Biochemist: The target is flagella synthesis protein FlgN from Liquorilactobacillus: MQETEFQVQLKKFSRILKREKQFLIKDQAEELLALVAQKEQFVPLLQNYEGEISADTRQLLRQIKVQQVENTLLTQQAIGYQKMLMAAVKANLKNPAGTYSKNAEVFDTQRTAMIDREV

The starting antibody Fv, numbered sequentially along each chain, is: VH: EVQLVESGGGLVQPGRSLRLSCTASGFSVSKYWMSWVRQAPGKGLEWVAEIVSIFKIVHTEYAESVKGRFTISRDDSKSIVYLQMNSLRTEDTALYYCTRIGFPIDEEPSESSPGMDVWGKGTTVTVSS VL: DIQMTQSPSSVSASVGDRVTITCRASQSVSVLLNWYQQKPGKAPKLLIYAADFLQSGVPSRFSGSGSGTDFTLTISSLQPEDFASYFCQQKQSYPNTFGGGTKVEME

Folding the sequences together gives this model.
């Protein structure tokens, strides 16, 4: 993959992360789940790039890392809120659904792969 | 210019109450995580409490050592963050800082530093008999 | 709670020295690790966020590295204004614990 193609993929991934932020802020869980599949498609492409990293490409990678950290902080609040709701449901019923926990687990996997990539 | 100014510290006896205020200027407190961090004389930094609005819900978190005794709150119209401290103990003696997490919670792109990027100069609380 | 262990607790150094400070978490904090500088009588100042990003206005002699549990703050060539205390903080989970601090002082 040439560097210019890699930059196109980074810009696409950045747009996905910006949409993820919006869905996190608006608590749009169904839309968040739809983004998981899109994010997963980028992980191998981003991990397997071995070409040159210019200053422009490094700036894109840094912006993506910051956006992933921001989305992680928002996800932590969403997980805490969901745990509070599950505790309230357990107090009145048995075995609440854990849909949000599944989304958080997938996000953490993709987040780790991208956040840990050194630039 | 982004600025935080704390007030309301003083000398109080154990078991008493005190309310700290943090006046913010240059930004909207409703769009950021806001925190209190304290530092006992000659000691390190201790995170105390945090407040943020997400999903149109106000979220608060507390250090275990202050849970049930301290309450963080804010008045968005006045740009003030409060720390109500009840049942004060001698171990609460510290310099109390107000801080902002440099990550705005809004839909628009912005520069962010997801760390405590703005600190006040602190207000001193002394709990002594 | 995630415990943050800083080492050394203090270091004596001279201007021009390379100084390395480490921070170890009791469990993974991914890259949600920040570094702060505090001079005597002053409020802390953010140096580095997300493990290795320099805050605006911080000199390039400061750098951060690490992920997971082991993190390093490096000052490549110590300057007179760098004698201060340094703290790490994790933001992976509440409470957002600080390390115990490292005092960098003149030899």

Structural biologist: All the structures and binding outcomes here are predicted rather than measured.

Biochemist: What do light-chain S30E and Q92R do in the first round?

Structural biologist: Predicted binding is about the same, so the starting design remains the current lead. S30 grazes target D116, while the glutamate finds no steady partner. Q92 hydrogen-bonds through its backbone to target Q76, which the arginine only brushes, and light-chain L32 loses target L73. These contacts appear dispensable here.

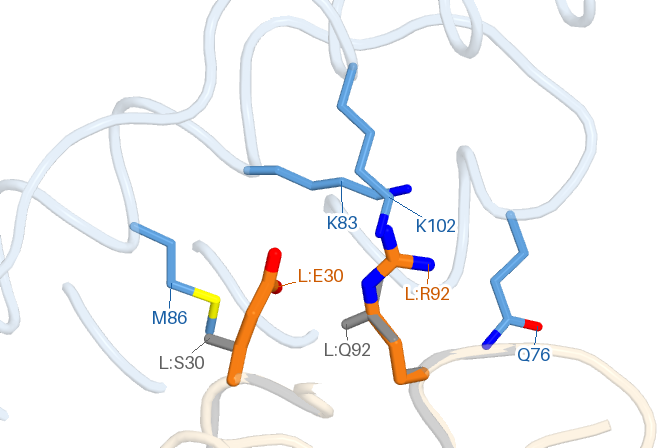
Light-chain S30E and Q92R near target Q76, K83, M86 and K102, with the old binder overlaid on the new pose, old side chains gray, new ones orange and target residues blue. Throughout, dashed lines are the polar contacts of just the one model drawn; the text goes by what most predictions agree on, which may be fewer bonds.

Biochemist: What about heavy-chain F55G, in CDR-H2?

Structural biologist: Computed binding goes up, making this the current lead. The phenylalanine rests against target I25, D27 and A78. Glycine instead forms a backbone-to-backbone hydrogen bond with I25, and heavy-chain I54 gains contact with that same residue. Removing the ring plausibly lets the loop settle closer.

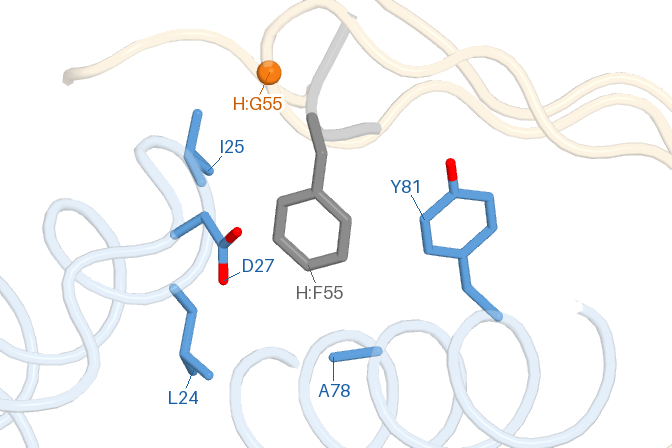
Heavy-chain F55G beside target L24, I25, D27, A78 and Y81.

Biochemist: And heavy-chain E107D, in CDR-H3?

Structural biologist: Predicted affinity holds level, and the mutation is not kept. Glutamate only skims target Q22, and the shorter aspartate has no lasting contact, so there seems little to lose.

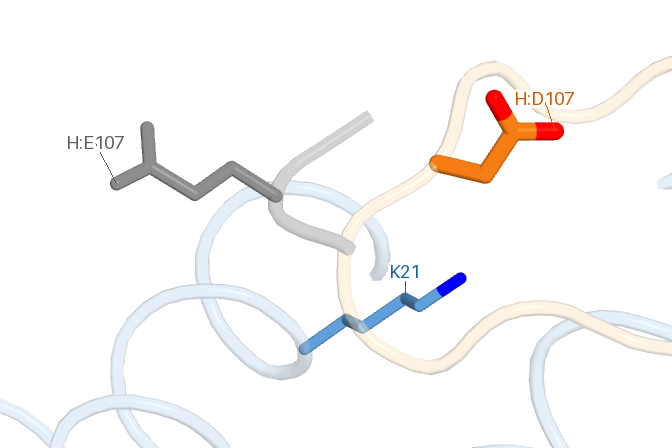
Heavy-chain E107D near target K21, with the old binder overlaid on the new pose.

Biochemist: How does heavy-chain S110R fare in the same loop?

Structural biologist: Computed binding is essentially unchanged, so the current lead stands. Neither serine nor arginine engages the target steadily, leaving the added charge without a partner there.

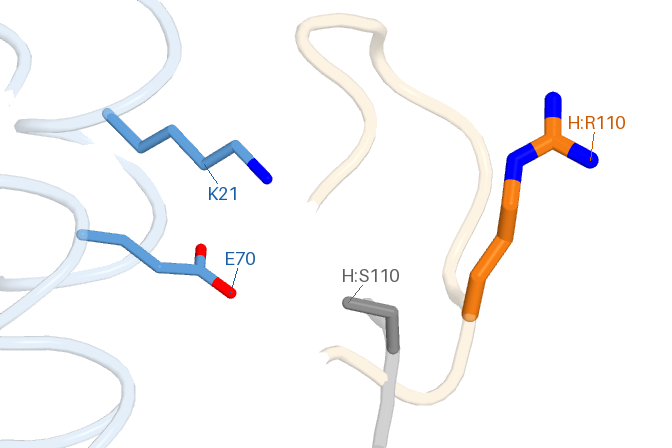
Heavy-chain S110R with target K21 and E70.

Biochemist: What happens with heavy-chain H59F and S110K together?

Structural biologist: Predicted binding is far weaker, and both are discarded. In the current lead, H59 of CDR-H2 lies against target Q77 and M84. The variant cannot be placed reliably on the target, so its contacts offer no explanation. Since a positive charge at heavy-chain 110 is tolerated in the previous round, losing the polar histidine is the likelier cause, though that mutation is not isolated.

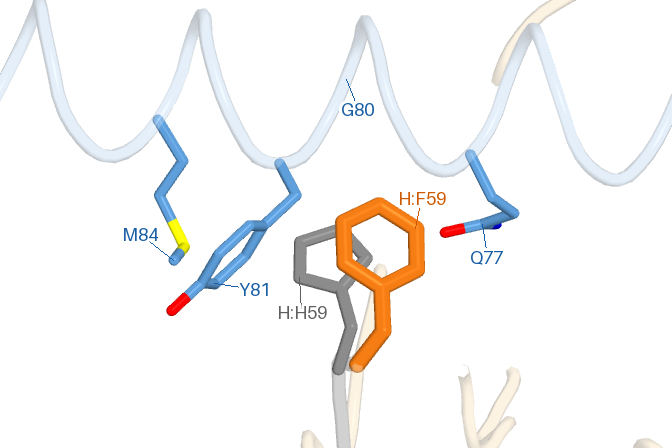
Heavy-chain H59F near target Q77, G80, Y81 and M84, with the variant overlaid on the earlier design's pose.

Biochemist: What does heavy-chain P114W do?

Structural biologist: Predicted affinity decreases, so proline stays. This CDR-H3 proline touches target V69, whereas tryptophan spreads across V66, V69, E70 and L73. However, heavy-chain S112 loses its hydrogen bond to target E70. Replacing a rigid residue with a bulky one may distort the loop enough to outweigh the extra contact.

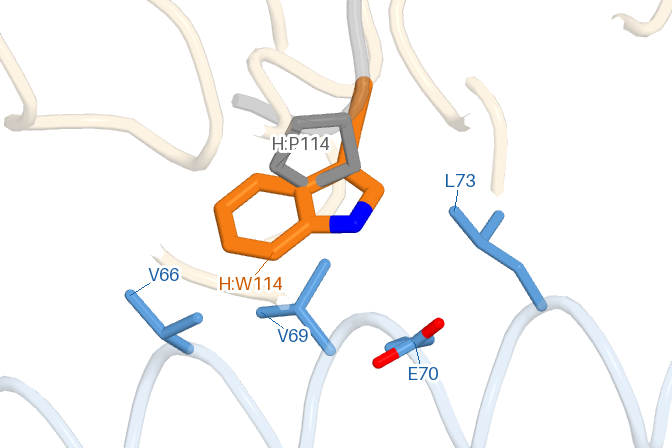
Heavy-chain P114W beside target V66, V69, E70 and L73.

Biochemist: How about heavy-chain W33R with light-chain V31A?

Structural biologist: Computed binding goes down, and neither is kept. The CDR-H1 tryptophan covers target L73, L74 and Q77. Arginine retains L73 and hydrogen-bonds to Q77 but gives up L74. In CDR-L1, valine's contact with target K65 gives way to alanine's faint touch on target I115. Heavy-chain F103 and S112 also lose their respective holds on target L74 and E70. A charge probably suits the leucine patch poorly, but either mutation could contribute.

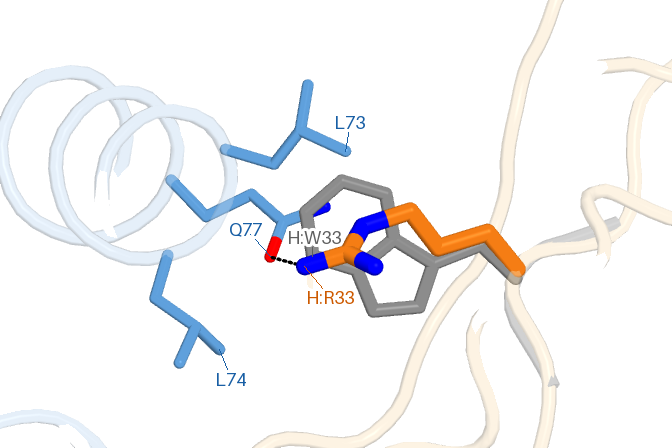
Heavy-chain W33R at target L73, L74 and Q77, with the old binder overlaid on the new pose.

Biochemist: And heavy-chain W33F with light-chain K91L?

Structural biologist: Predicted binding is far stronger, and this pair joins the current lead. Phenylalanine meets target L73, L74 and Q77 just as tryptophan does, and the CDR-L3 leucine meets target L73 just as lysine does. The unchanged partners do not explain so large a gain. A smaller ring may fit more comfortably, and leucine may avoid burying a charge against a hydrophobic surface, but their effects cannot be separated.

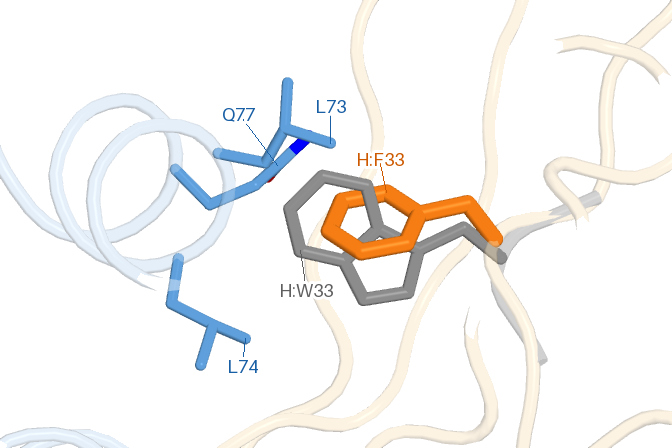
Heavy-chain W33F at target L73, L74 and Q77, with the old binder overlaid on the new pose.

Biochemist: What comes of heavy-chain E107D combined with light-chain F53I?

Structural biologist: Predicted affinity increases, and both are carried forward. E107 now has a backbone hydrogen bond to target K21. With aspartate there, resting against target Q22, neighboring heavy-chain D106 makes that bond instead. In CDR-L2, phenylalanine lies across target R62, K65 and V66, which isoleucine only grazes. Less bulk may suit that charged surface, and E107D alone is neutral earlier, but in a different background, so the credit stays with the pair.

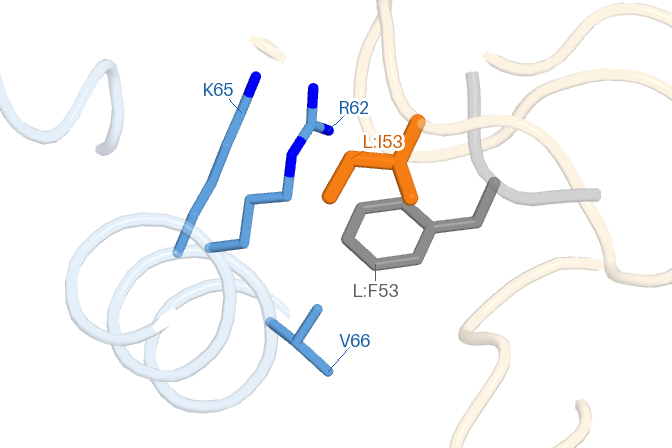
Light-chain F53I beside target R62, K65 and V66.

Biochemist: What is the effect of heavy-chain I105S?

Structural biologist: It weakens predicted binding and is dropped. This CDR-H3 isoleucine bridges target I25 and L74, while serine hardly reaches either. A small polar side chain probably leaves that hydrophobic space poorly filled.

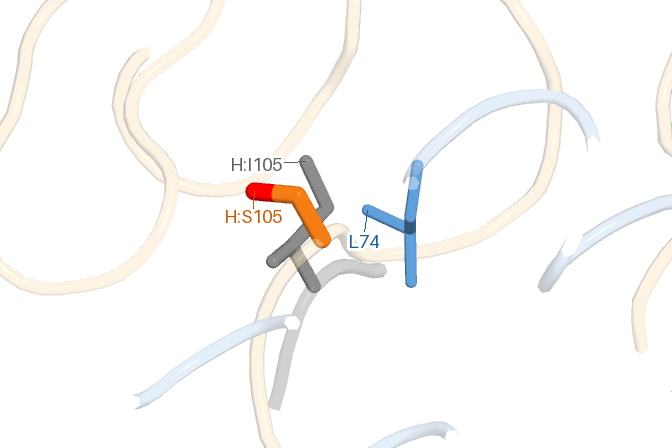
Heavy-chain I105S near target L74, with the old binder overlaid on the new pose.

Biochemist: And light-chain D52W, in CDR-L2?

Structural biologist: Computed binding goes down sharply, so aspartate stays. It forms a salt bridge with target K65, whereas tryptophan merely leans on K65 and V119. The backbone hydrogen bond from light-chain A50 to target K65 disappears too. New contacts elsewhere, including with target Y81 and E118, apparently cannot replace this polar grip on the lysine.

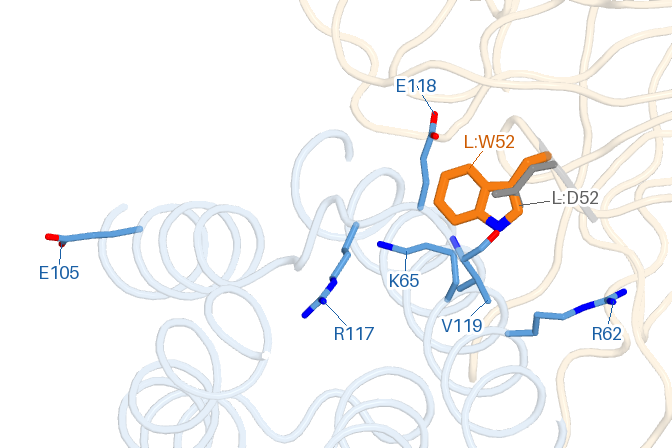
Light-chain D52W among target R62, K65, E118 and V119.

Biochemist: How do heavy-chain F103A and light-chain Y94S fare?

Structural biologist: With those, predicted affinity decreases, and the current lead is unchanged. The CDR-H3 phenylalanine spans target E70, L73 and L74, but alanine reaches only E70. The CDR-L3 tyrosine both lies against target Q77 and hydrogen-bonds to it, while serine makes only glancing contact. Losing either ring, or both, could account for the decline.

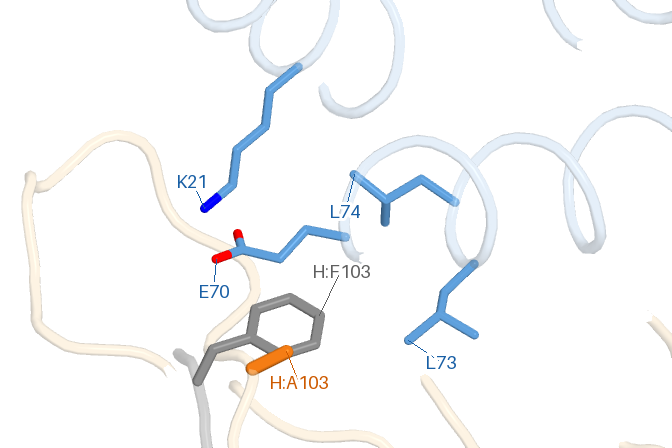
Heavy-chain F103A beside target K21, E70, L73 and L74.

Biochemist: What about heavy-chain I54K with light-chain Q92R?

Structural biologist: Predicted binding stays about level, so neither is adopted. Isoleucine contacts target I25, L74 and Q77. Lysine gives up L74 but adds a salt bridge to target D27 and hydrogen bonds to target Q77 and the L24 backbone. Meanwhile, hydrogen bonds vanish between heavy-chain G55 and target I25, light-chain 91 and 92 and target Q76, and light-chain Y94 and target Q77. The gains and losses seem to cancel.

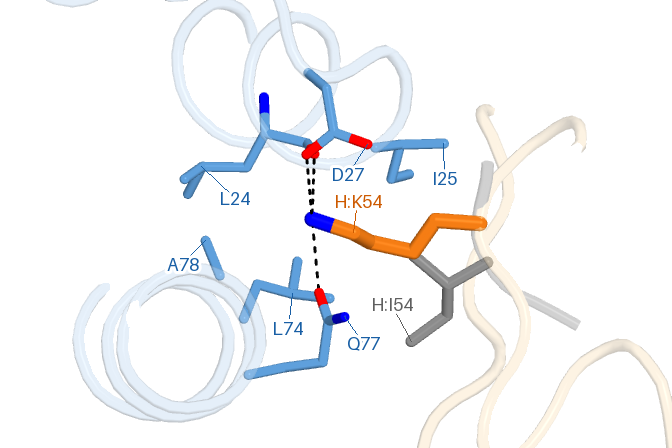
Heavy-chain I54K among target L24, I25, D27, L74 and Q77.

Biochemist: And heavy-chain F103I with heavy-chain D106Q?

Structural biologist: There is no real change in computed binding, and the current lead stands. Isoleucine keeps target E70 and L73 but misses L74, and the backbone hydrogen bond at heavy-chain 106 moves from target K21 to Q22. Heavy-chain D107 gains a salt bridge to target K26, perhaps helping offset hydrophobic contacts lost by heavy-chain F33 and I54.

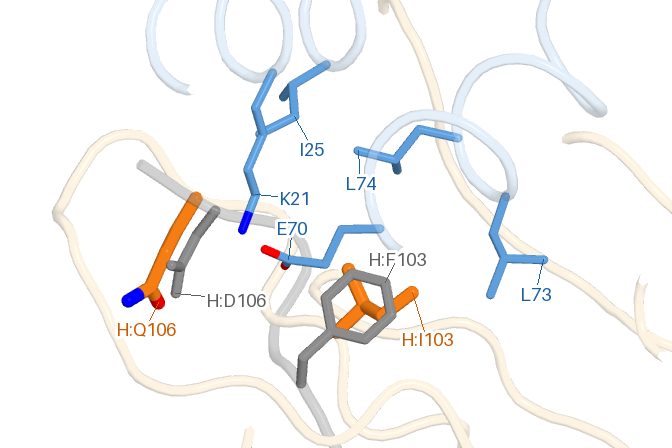
Heavy-chain F103I and D106Q with target K21, I25, E70, L73 and L74.

Biochemist: Which design comes out best overall?

Structural biologist: The one from round nine, carrying heavy-chain W33F, F55G and E107D with light-chain F53I and K91L. Its predicted binding is far stronger than the starting design's, and its interface is modelled with confidence.

Its sequence is: VH: EVQLVESGGGLVQPGRSLRLSCTASGFSVSKYFMSWVRQAPGKGLEWVAEIVSIGKIVHTEYAESVKGRFTISRDDSKSIVYLQMNSLRTEDTALYYCTRIGFPIDDEPSESSPGMDVWGKGTTVTVSS VL: DIQMTQSPSSVSASVGDRVTITCRASQSVSVLLNWYQQKPGKAPKLLIYAADILQSGVPSRFSGSGSGTDFTLTISSLQPEDFASYFCQQLQSYPNTFGGGTKVEME

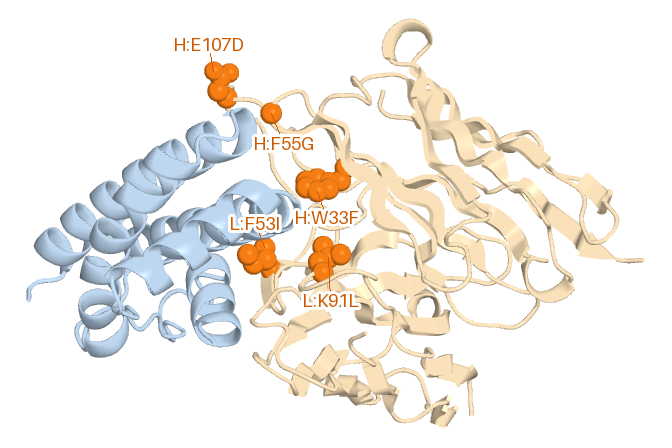
The whole final complex, with the target pale blue, the binder pale orange and side chains that differ from the start as orange spheres.

Biochemist: So what does this target want from a binder?

Structural biologist: The predictions favor hydrophobic cover for the helical surface formed by target I25, L73 and L74. Heavy-chain F33, I54, F103 and I105 supply it, along with light-chain L32 and L91. Heavy-chain 103 seems to need hydrophobic bulk more than an aromatic ring, though the evidence there, as at heavy-chain 33 and light-chain 91, comes from paired mutations.

Around that core, they favor specific polar partners: light-chain D52 for target K65, heavy-chain S112 for target E70, and heavy-chain H59 and light-chain Y94 for target Q77. Glycine suits heavy-chain 55, where the backbones meet, and proline suits heavy-chain 114.

They argue against tryptophan at light-chain 52 or heavy-chain 114, a small polar residue at heavy-chain 105 and, less certainly, phenylalanine at heavy-chain 59 or positive charge at heavy-chain 33 and light-chain 91. Touching more of the target does not by itself raise predicted affinity, so match each side chain to the space and chemistry it faces.